Engineer: We have a target and a 63-residue minibinder to improve against it. The target is a ribbon-helix-helix protein, CopG domain-containing, from Coriobacteriales, and its sequence is MKKIINGRLYDTEKATPVGTDYTPAGFGVTDFKWYSEQLYRKKTGEYFLHGQGGPLSPYSEPYGQGGSQGGSRIAPLTADQAREWAEAHLTADEWEAEFGTPEEGEAVVSARVSLAAKRALEREAARTGETQARVVERLLEGLGE
The starting binder is GRLRDNMSKEERKELAEELRKAAEEDEDQLKGMMPWLKENMDVEKVKSILRENGLEELIKYLQ

Modelled complex:
Amino acid sequence: MKKIINGRLYDTEKATPVGTDYTPAGFGVTDFKWYSEQLYRKKTGEYFLHGQGGPLSPYSEPYGQGGSQGGSRIAPLTADQAREWAEAHLTADEWEAEFGTPEEGEAVVSARVSLAAKRALEREAARTGETQARVVERLLEGLGE
Amino acid sequence: GRLRDNMSKEERKELAEELRKAAEEDEDQLKGMMPWLKENMDVEKVKSILRENGLEELIKYLQ
Repeated sequence: MKKIINGRLYDTEKATPVGTDYTPAGFGVTDFKWYSEQLYRKKTGEYFLHGQGGPLSPYSEPYGQGGSQGGSRIAPLTADQAREWAEAHLTADEWEAEFGTPEEGEAVVSARVSLAAKRALEREAARTGETQARVVERLLEGLGE
Repeated sequence: GRLRDNMSKEERKELAEELRKAAEEDEDQLKGMMPWLKENMDVEKVKSILRENGLEELIKYLQ
């Protein structure tokens, strides 16, 4: 399947499949509610999901006046969305093969910042109810995008 | 891909019931569902299921 979304090319024939496809338990391929999802990585490092399914599945498409048919979709994913999907639907070995061993530790970040930056951090923590440490961590996690 | 395993008696009844519901709602629903069966099942098995469940008139949608 090939699609252009927001000026970016998504092509299941050129991208690398990540792990095996996911199929919900309890449905055979002949079930109208059956569907399958496959995570892909583009050569650019971007992720997308390719889903397909029967006429009563989440991937169904309109047919005629009020009917439905089998269908397929490509959904671009952020790196975080790809990790979450893989955590939910792939084995730990498949996840680690793609994303590496999880980094499970804590370290200290120490920095002198402007007073204006410190005040901005305080306001954000107050706005969201997070600790200042959690706000900093959330912002640093964004650098991996 | 087509399944090679036999469907259980319950699975055959469930398939027939879904097709009966579609036929009662709208011909377009039935027409949308039949290509999925043709792609994923042996057509002769679908015809057999329809006959055993009193839905022989729907066989025309498999052609």
Where on the target does the binder sit?

Analyst: On a patch built from two stretches. One is the loop V29 to W34, with F32 at its center; the other runs from G53 to L56 and from Y63 to G70. The binder's first helix lays L15, E18 and L19 against F32. Its second helix adds M33, W36 and L37 around F32, while D28, Q29 and K31 reach the Y63 to S68 stretch. All of this, structures and binding alike, comes from a structure prediction model; no assay has measured any of it.

Engineer: The first design is D26N + M33Q. D26, in the loop between the helices, only grazes target Q65, and M33, on helix 2, rests on F32 and P55. May I ask whether this variant is predicted to bind the target less or more avidly than the parent?

Analyst: Less avidly, by a wide margin in the prediction, so the parent stays. The model gives no confident placement for the variant, so new contacts can't be read. A likely reason is that glutamine puts a polar group where methionine met an apolar surface, though the pair alone can't prove which edit matters.

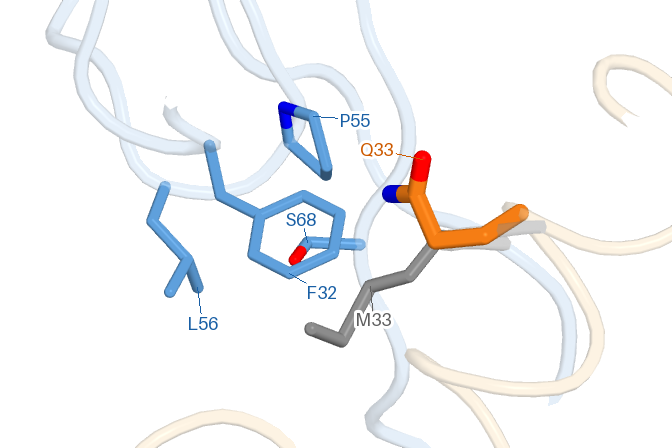
Close-up of M33Q, laid onto the earlier design's pose, near target F32, P55, L56 and S68; the old side chain is gray, the new one orange and the target's residues blue. Here and below, any dashes link polar atoms that lie close in one sampled model; the description keeps to bonds found in a majority of the models.

Engineer: Next is L15W + K31M. L15 packs against F32 from helix 1, and K31 lies along Y63 from helix 2. True or false: this design is predicted to bind less tightly than the parent does.

Analyst: True; the predicted loss is large, and the parent is kept. Again there is no pose to trust. Tryptophan is much bulkier than leucine and may not fit beside F32, but K31M changes a second contact, so the blame can't be divided.

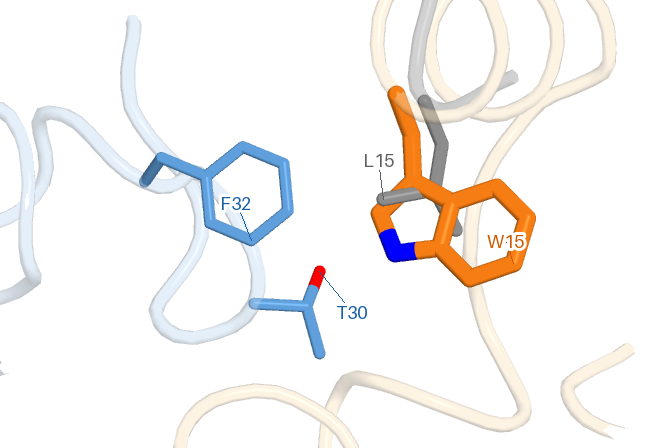
Close-up of L15W with target T30 and F32.

Engineer: Then L19V + N40L. L19 is another helix 1 residue on F32, whereas N40, late in helix 2, has no lasting contact with the target. Is this predicted to be a gain-of-affinity design?

Analyst: No, predicted affinity drops sharply, and neither edit is carried forward. The interface isn't confidently modelled. Valine is shorter than leucine and probably covers less of F32; what N40L contributes is unknown.

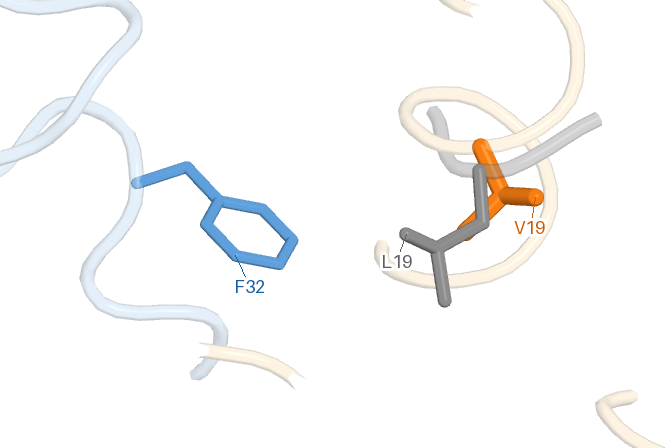
Close-up of L19V with target F32.

Engineer: The next design is D26R + L37F. D26 still just grazes Q65, and L37 packs on F32 from helix 2. Is predicted binding lost?

Analyst: Yes, and heavily; the parent stands. No reliable contacts can be listed for R26 or F37. Phenylalanine is apolar too, so loss of greasy character can't be the explanation. Its different size and shape may be, or the charge reversal at D26 may matter; the prediction doesn't separate them.

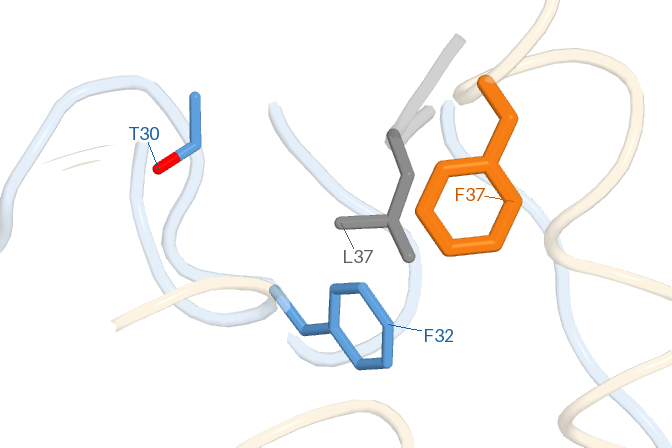
Close-up of L37F with target T30 and F32.

Engineer: Now L19Y + Q29Y. L19 is on F32. Q29, in helix 2, packs on G67 and S68 and hydrogen-bonds to S68, including its backbone. Is this design predicted to bind more avidly than the parent, or less?

Analyst: Less avidly, with another large predicted fall, so both edits are dropped. The model doesn't settle on a pose. Tyrosine is a bulky ring in place of Q29's slimmer amide, which may cost the S68 hydrogen bonds, but L19Y disturbs the F32 contact at the same time.

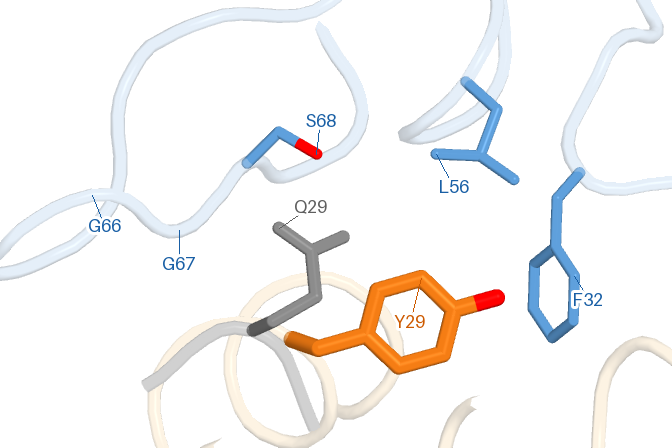
Close-up of Q29Y, laid onto the earlier design's pose, with target F32, L56, G66, G67 and S68.

Engineer: G1S + D26N comes next. G1 has no lasting contact at the start of the chain, and D26 has its slight touch on Q65. True or false: the predicted binding is weaker than the parent's.

Analyst: False; it is predicted to bind more tightly, and this design becomes the parent. S1 now rests on V29, and N26 lightly touches Q65, G66 and G67. Asparagine keeps D26's size but sheds its charge, which may suit this stretch better. The two edits aren't separated. D26N also appears in the first design, so M33Q looks the likelier culprit there.

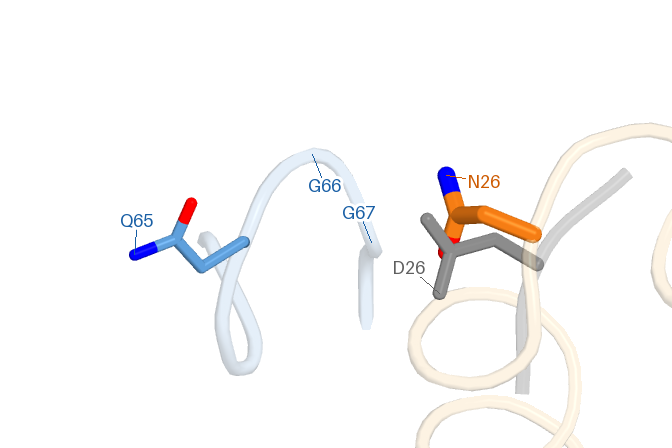
Close-up of D26N with target Q65, G66 and G67.

Engineer: From that parent, take E18R + N40Q. E18 packs on F32, and N40 now makes slight contact with V29 and T30. Would you call this a predicted gain in affinity?

Analyst: No, predicted affinity falls, though not drastically, and the parent is unchanged. R18 still packs on F32 but sits near the target's K33, and two positive charges should repel. Q40 has no lasting contact, and L19 loses its hold on F32. The charge clash is a plausible reason, not an isolated one.

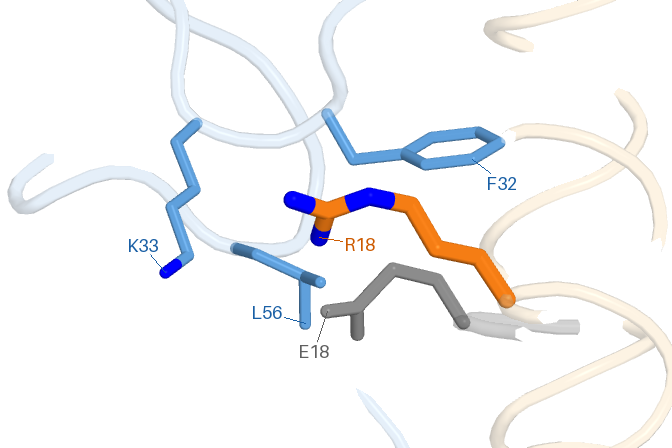
Close-up of E18R with target F32, K33 and L56.

Engineer: The same position returns in E18K + L37Q. Both E18 and L37 pack on F32 in the parent. Is predicted binding lost here?

Analyst: Yes, by a large amount, so the parent remains. There are no confident contacts to report. L37Q swaps an apolar side chain for a polar one against F32, and E18K brings in a positive charge as E18R does; either could hurt.

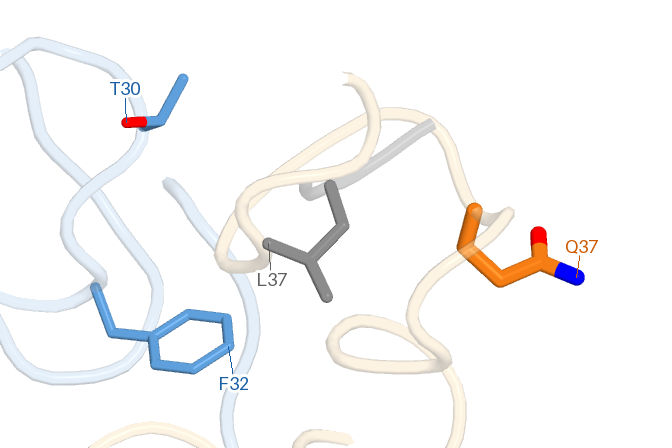
Close-up of L37Q, laid onto the earlier design's pose, with target T30 and F32.

Engineer: Consider R4F + G32E. R4, near the start of the chain, packs on T30. G32, in helix 2, lies lightly against P55, Y63, S68, Q69 and G70. Does the model expect this variant to bind more or less avidly than the parent?

Analyst: Less avidly, and the predicted gap is wide; nothing is carried forward. The binding pose is uncertain. Glycine has no side chain, so a glutamate there probably crowds the five target residues close by. R4F is a possible contributor.

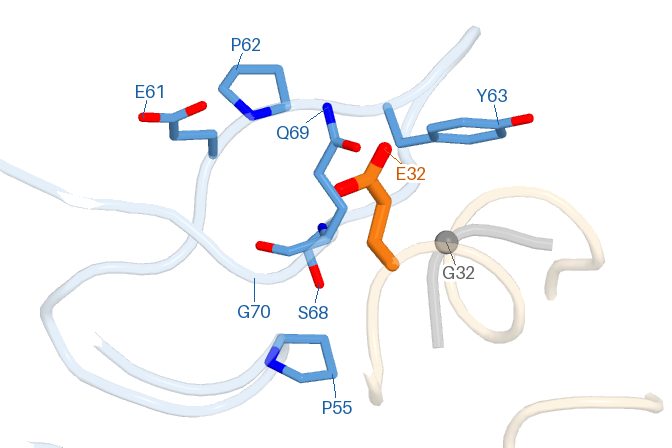
Close-up of G32E, laid onto the earlier design's pose, with target P55, E61, P62, Y63, S68, Q69 and G70.

Engineer: L15Y + L37E changes two leucines that both pack on F32, one from each helix. True or false: it is predicted to bind less tightly than the parent.

Analyst: True, and much less tightly, so the parent holds. The model can't place the pair with confidence. A charged glutamate is a poor partner for an aromatic ring like F32, which may be the main trouble, though L15Y alters the same contact from the other helix.

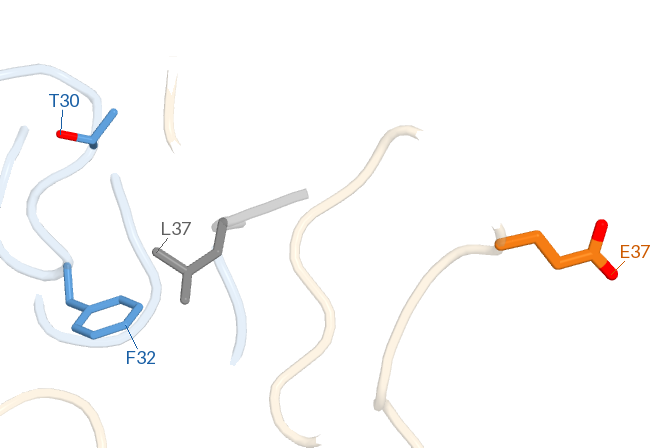
Close-up of L37E, laid onto the earlier design's pose, with target T30 and F32.

Engineer: Next, P35I + S48D. P35 is in helix 2 and S48 in helix 3, and neither has a lasting contact with the target. Is this a gain of affinity, as predicted?

Analyst: Yes, predicted affinity improves, and both edits enter the parent. I35 packs on Y63, giving that ring an apolar neighbor, which is the likeliest reason. D48 still touches nothing. Elsewhere, L3 gains D31, and E11 and E14 gain V29, while W36 gives up a hydrogen bond to the backbone of V29 and M41 leaves T30.

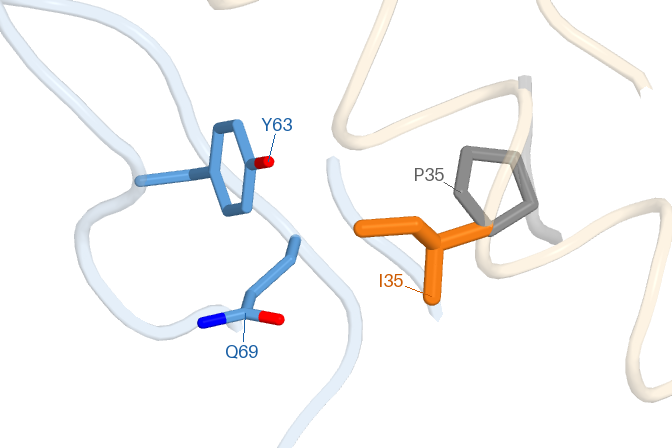
Close-up of P35I with target Y63 and Q69.

Engineer: On this newer parent, try Q29P + M33A. Q29 packs on G67 and hydrogen-bonds to S68 and its backbone; M33 packs on F32 and P55. Is predicted binding lost?

Analyst: Yes, a large predicted decline, and the parent is kept. The new contacts can't be read with confidence. Proline can't make glutamine's side-chain hydrogen bonds, and alanine is too small to cover what methionine does. Both probably cost something, in unknown shares.

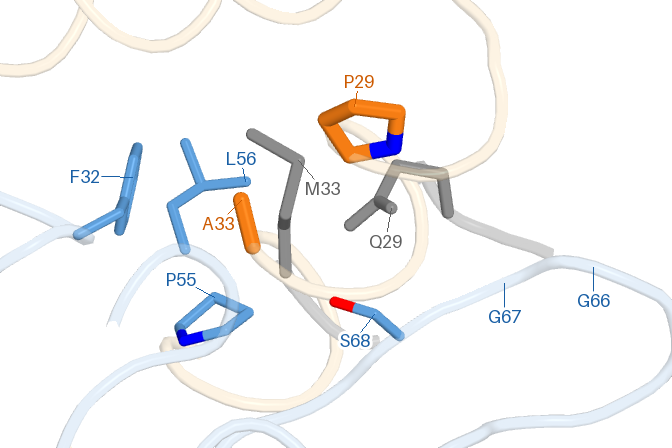
Close-up of Q29P and M33A with target F32, P55, L56, G66, G67 and S68.

Engineer: E11D + D28V is next. E11 packs on V29 from helix 1. D28, in helix 2, packs on Y63 and G64 and hydrogen-bonds to the backbone of Q65. Is the design predicted to bind less avidly than the parent, or more?

Analyst: Less avidly, by a clear but not extreme predicted margin; the parent stays. V28 keeps Y63 and G64 but loses the hydrogen bond, since valine's side chain can't form one. That is the likely cost. D11 now only skims V29, L3 and E14 lose their contacts with D31 and V29, and N26 loses its own hydrogen bond to Q65's backbone.

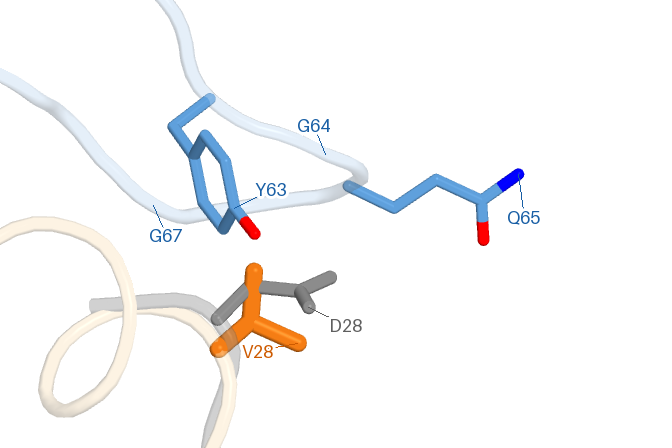
Close-up of D28V with target Y63, G64, Q65 and G67.

Engineer: Now K31I + W36L. K31 packs on Y63. W36 covers F32, W34, G53, G54, P55 and G70, and hydrogen-bonds to the backbone of D31. True or false: predicted binding is weaker than the parent's.

Analyst: True, and far weaker, so neither edit is kept. No trustworthy pose emerges. Leucine is smaller than tryptophan and can't form a side-chain hydrogen bond, so it likely leaves much of that surface uncovered. K31I may add to the loss.

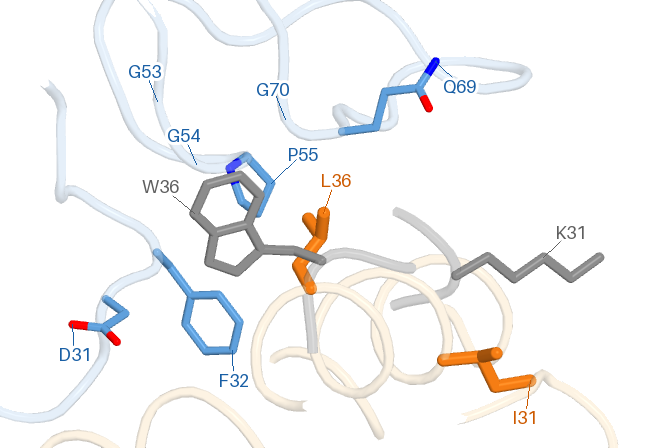
Close-up of W36L and K31I, laid onto the earlier design's pose, with target D31, F32, G53, G54, P55, Q69 and G70.

Engineer: E11L + E14L replaces two helix 1 glutamates that both pack on V29. Is affinity predicted to go up?

Analyst: No, it is predicted to be roughly unchanged, and the parent is retained. L11 shifts to G28, and L14 has only slight contact with G28 and T30. The leucines trade one modest set of contacts for another, which may be why little changes.

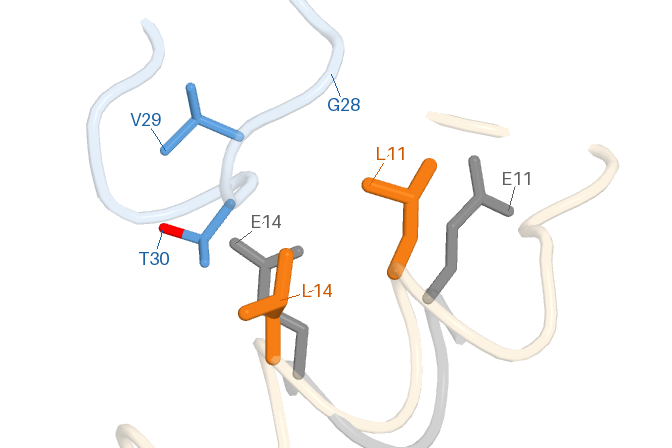
Close-up of E14L and E11L with target G28, V29 and T30.

Engineer: And R2F + L3K, near the start of the chain? R2 packs on W34 and L3 on D31. Is predicted binding lost?

Analyst: No, it's about preserved, and the parent stays as it is. Neither F2 nor K3 holds a lasting contact, so those two contacts seem to contribute little in the prediction.

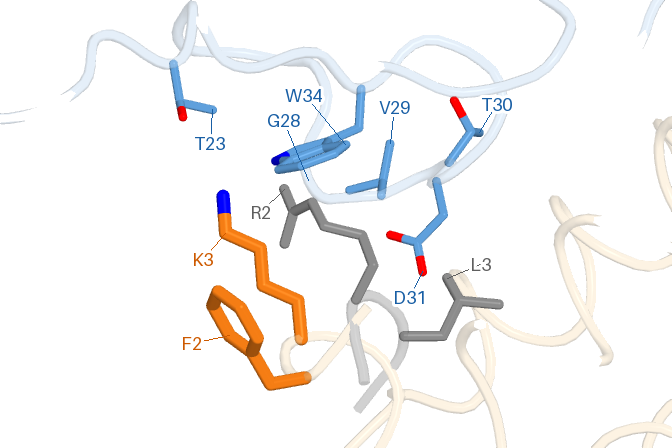
Close-up of R2F and L3K with target T23, G28, V29, T30, D31 and W34.

Engineer: Which design comes out on top, then?

Analyst: The start plus G1S, D26N, P35I and S48D, predicted to bind far better than the start, with a confident interface. In it, N26 hydrogen-bonds to the backbone of Q65 and G66. Its sequence is SRLRDNMSKEERKELAEELRKAAEENEDQLKGMMIWLKENMDVEKVKDILRENGLEELIKYLQ

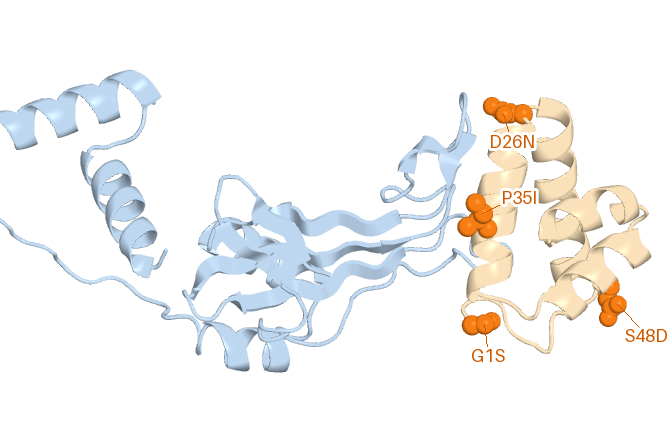
The whole final complex, target pale blue and binder pale orange, with the side chains that differ from the start as orange spheres.

Engineer: What does this target want from a binder?

Analyst: The predictions favor an apolar cluster around F32: leucine at 15, 19 and 37, methionine at 33 and tryptophan at 36. Every replacement tried there comes with a large predicted loss, though always alongside another edit. Apolar character alone doesn't suffice, since L19V and L37F fare badly too; size and shape seem to count.

Along Y63 to S68, the predictions favor side chains that can hydrogen-bond: N26, D28 and Q29. I35 adds an apolar contact on Y63, and K31 is best left alone, as both K31M and K31I sit in designs that do much worse. Avoid positive charge at 18, near K33, and be wary of filling the space at G32.

Positions 2, 3, 11 and 14 look more forgiving: the paired changes R2F + L3K and E11L + E14L leave predicted binding about level. Since nearly all of these edits come in pairs, single changes would be the way to test each lesson.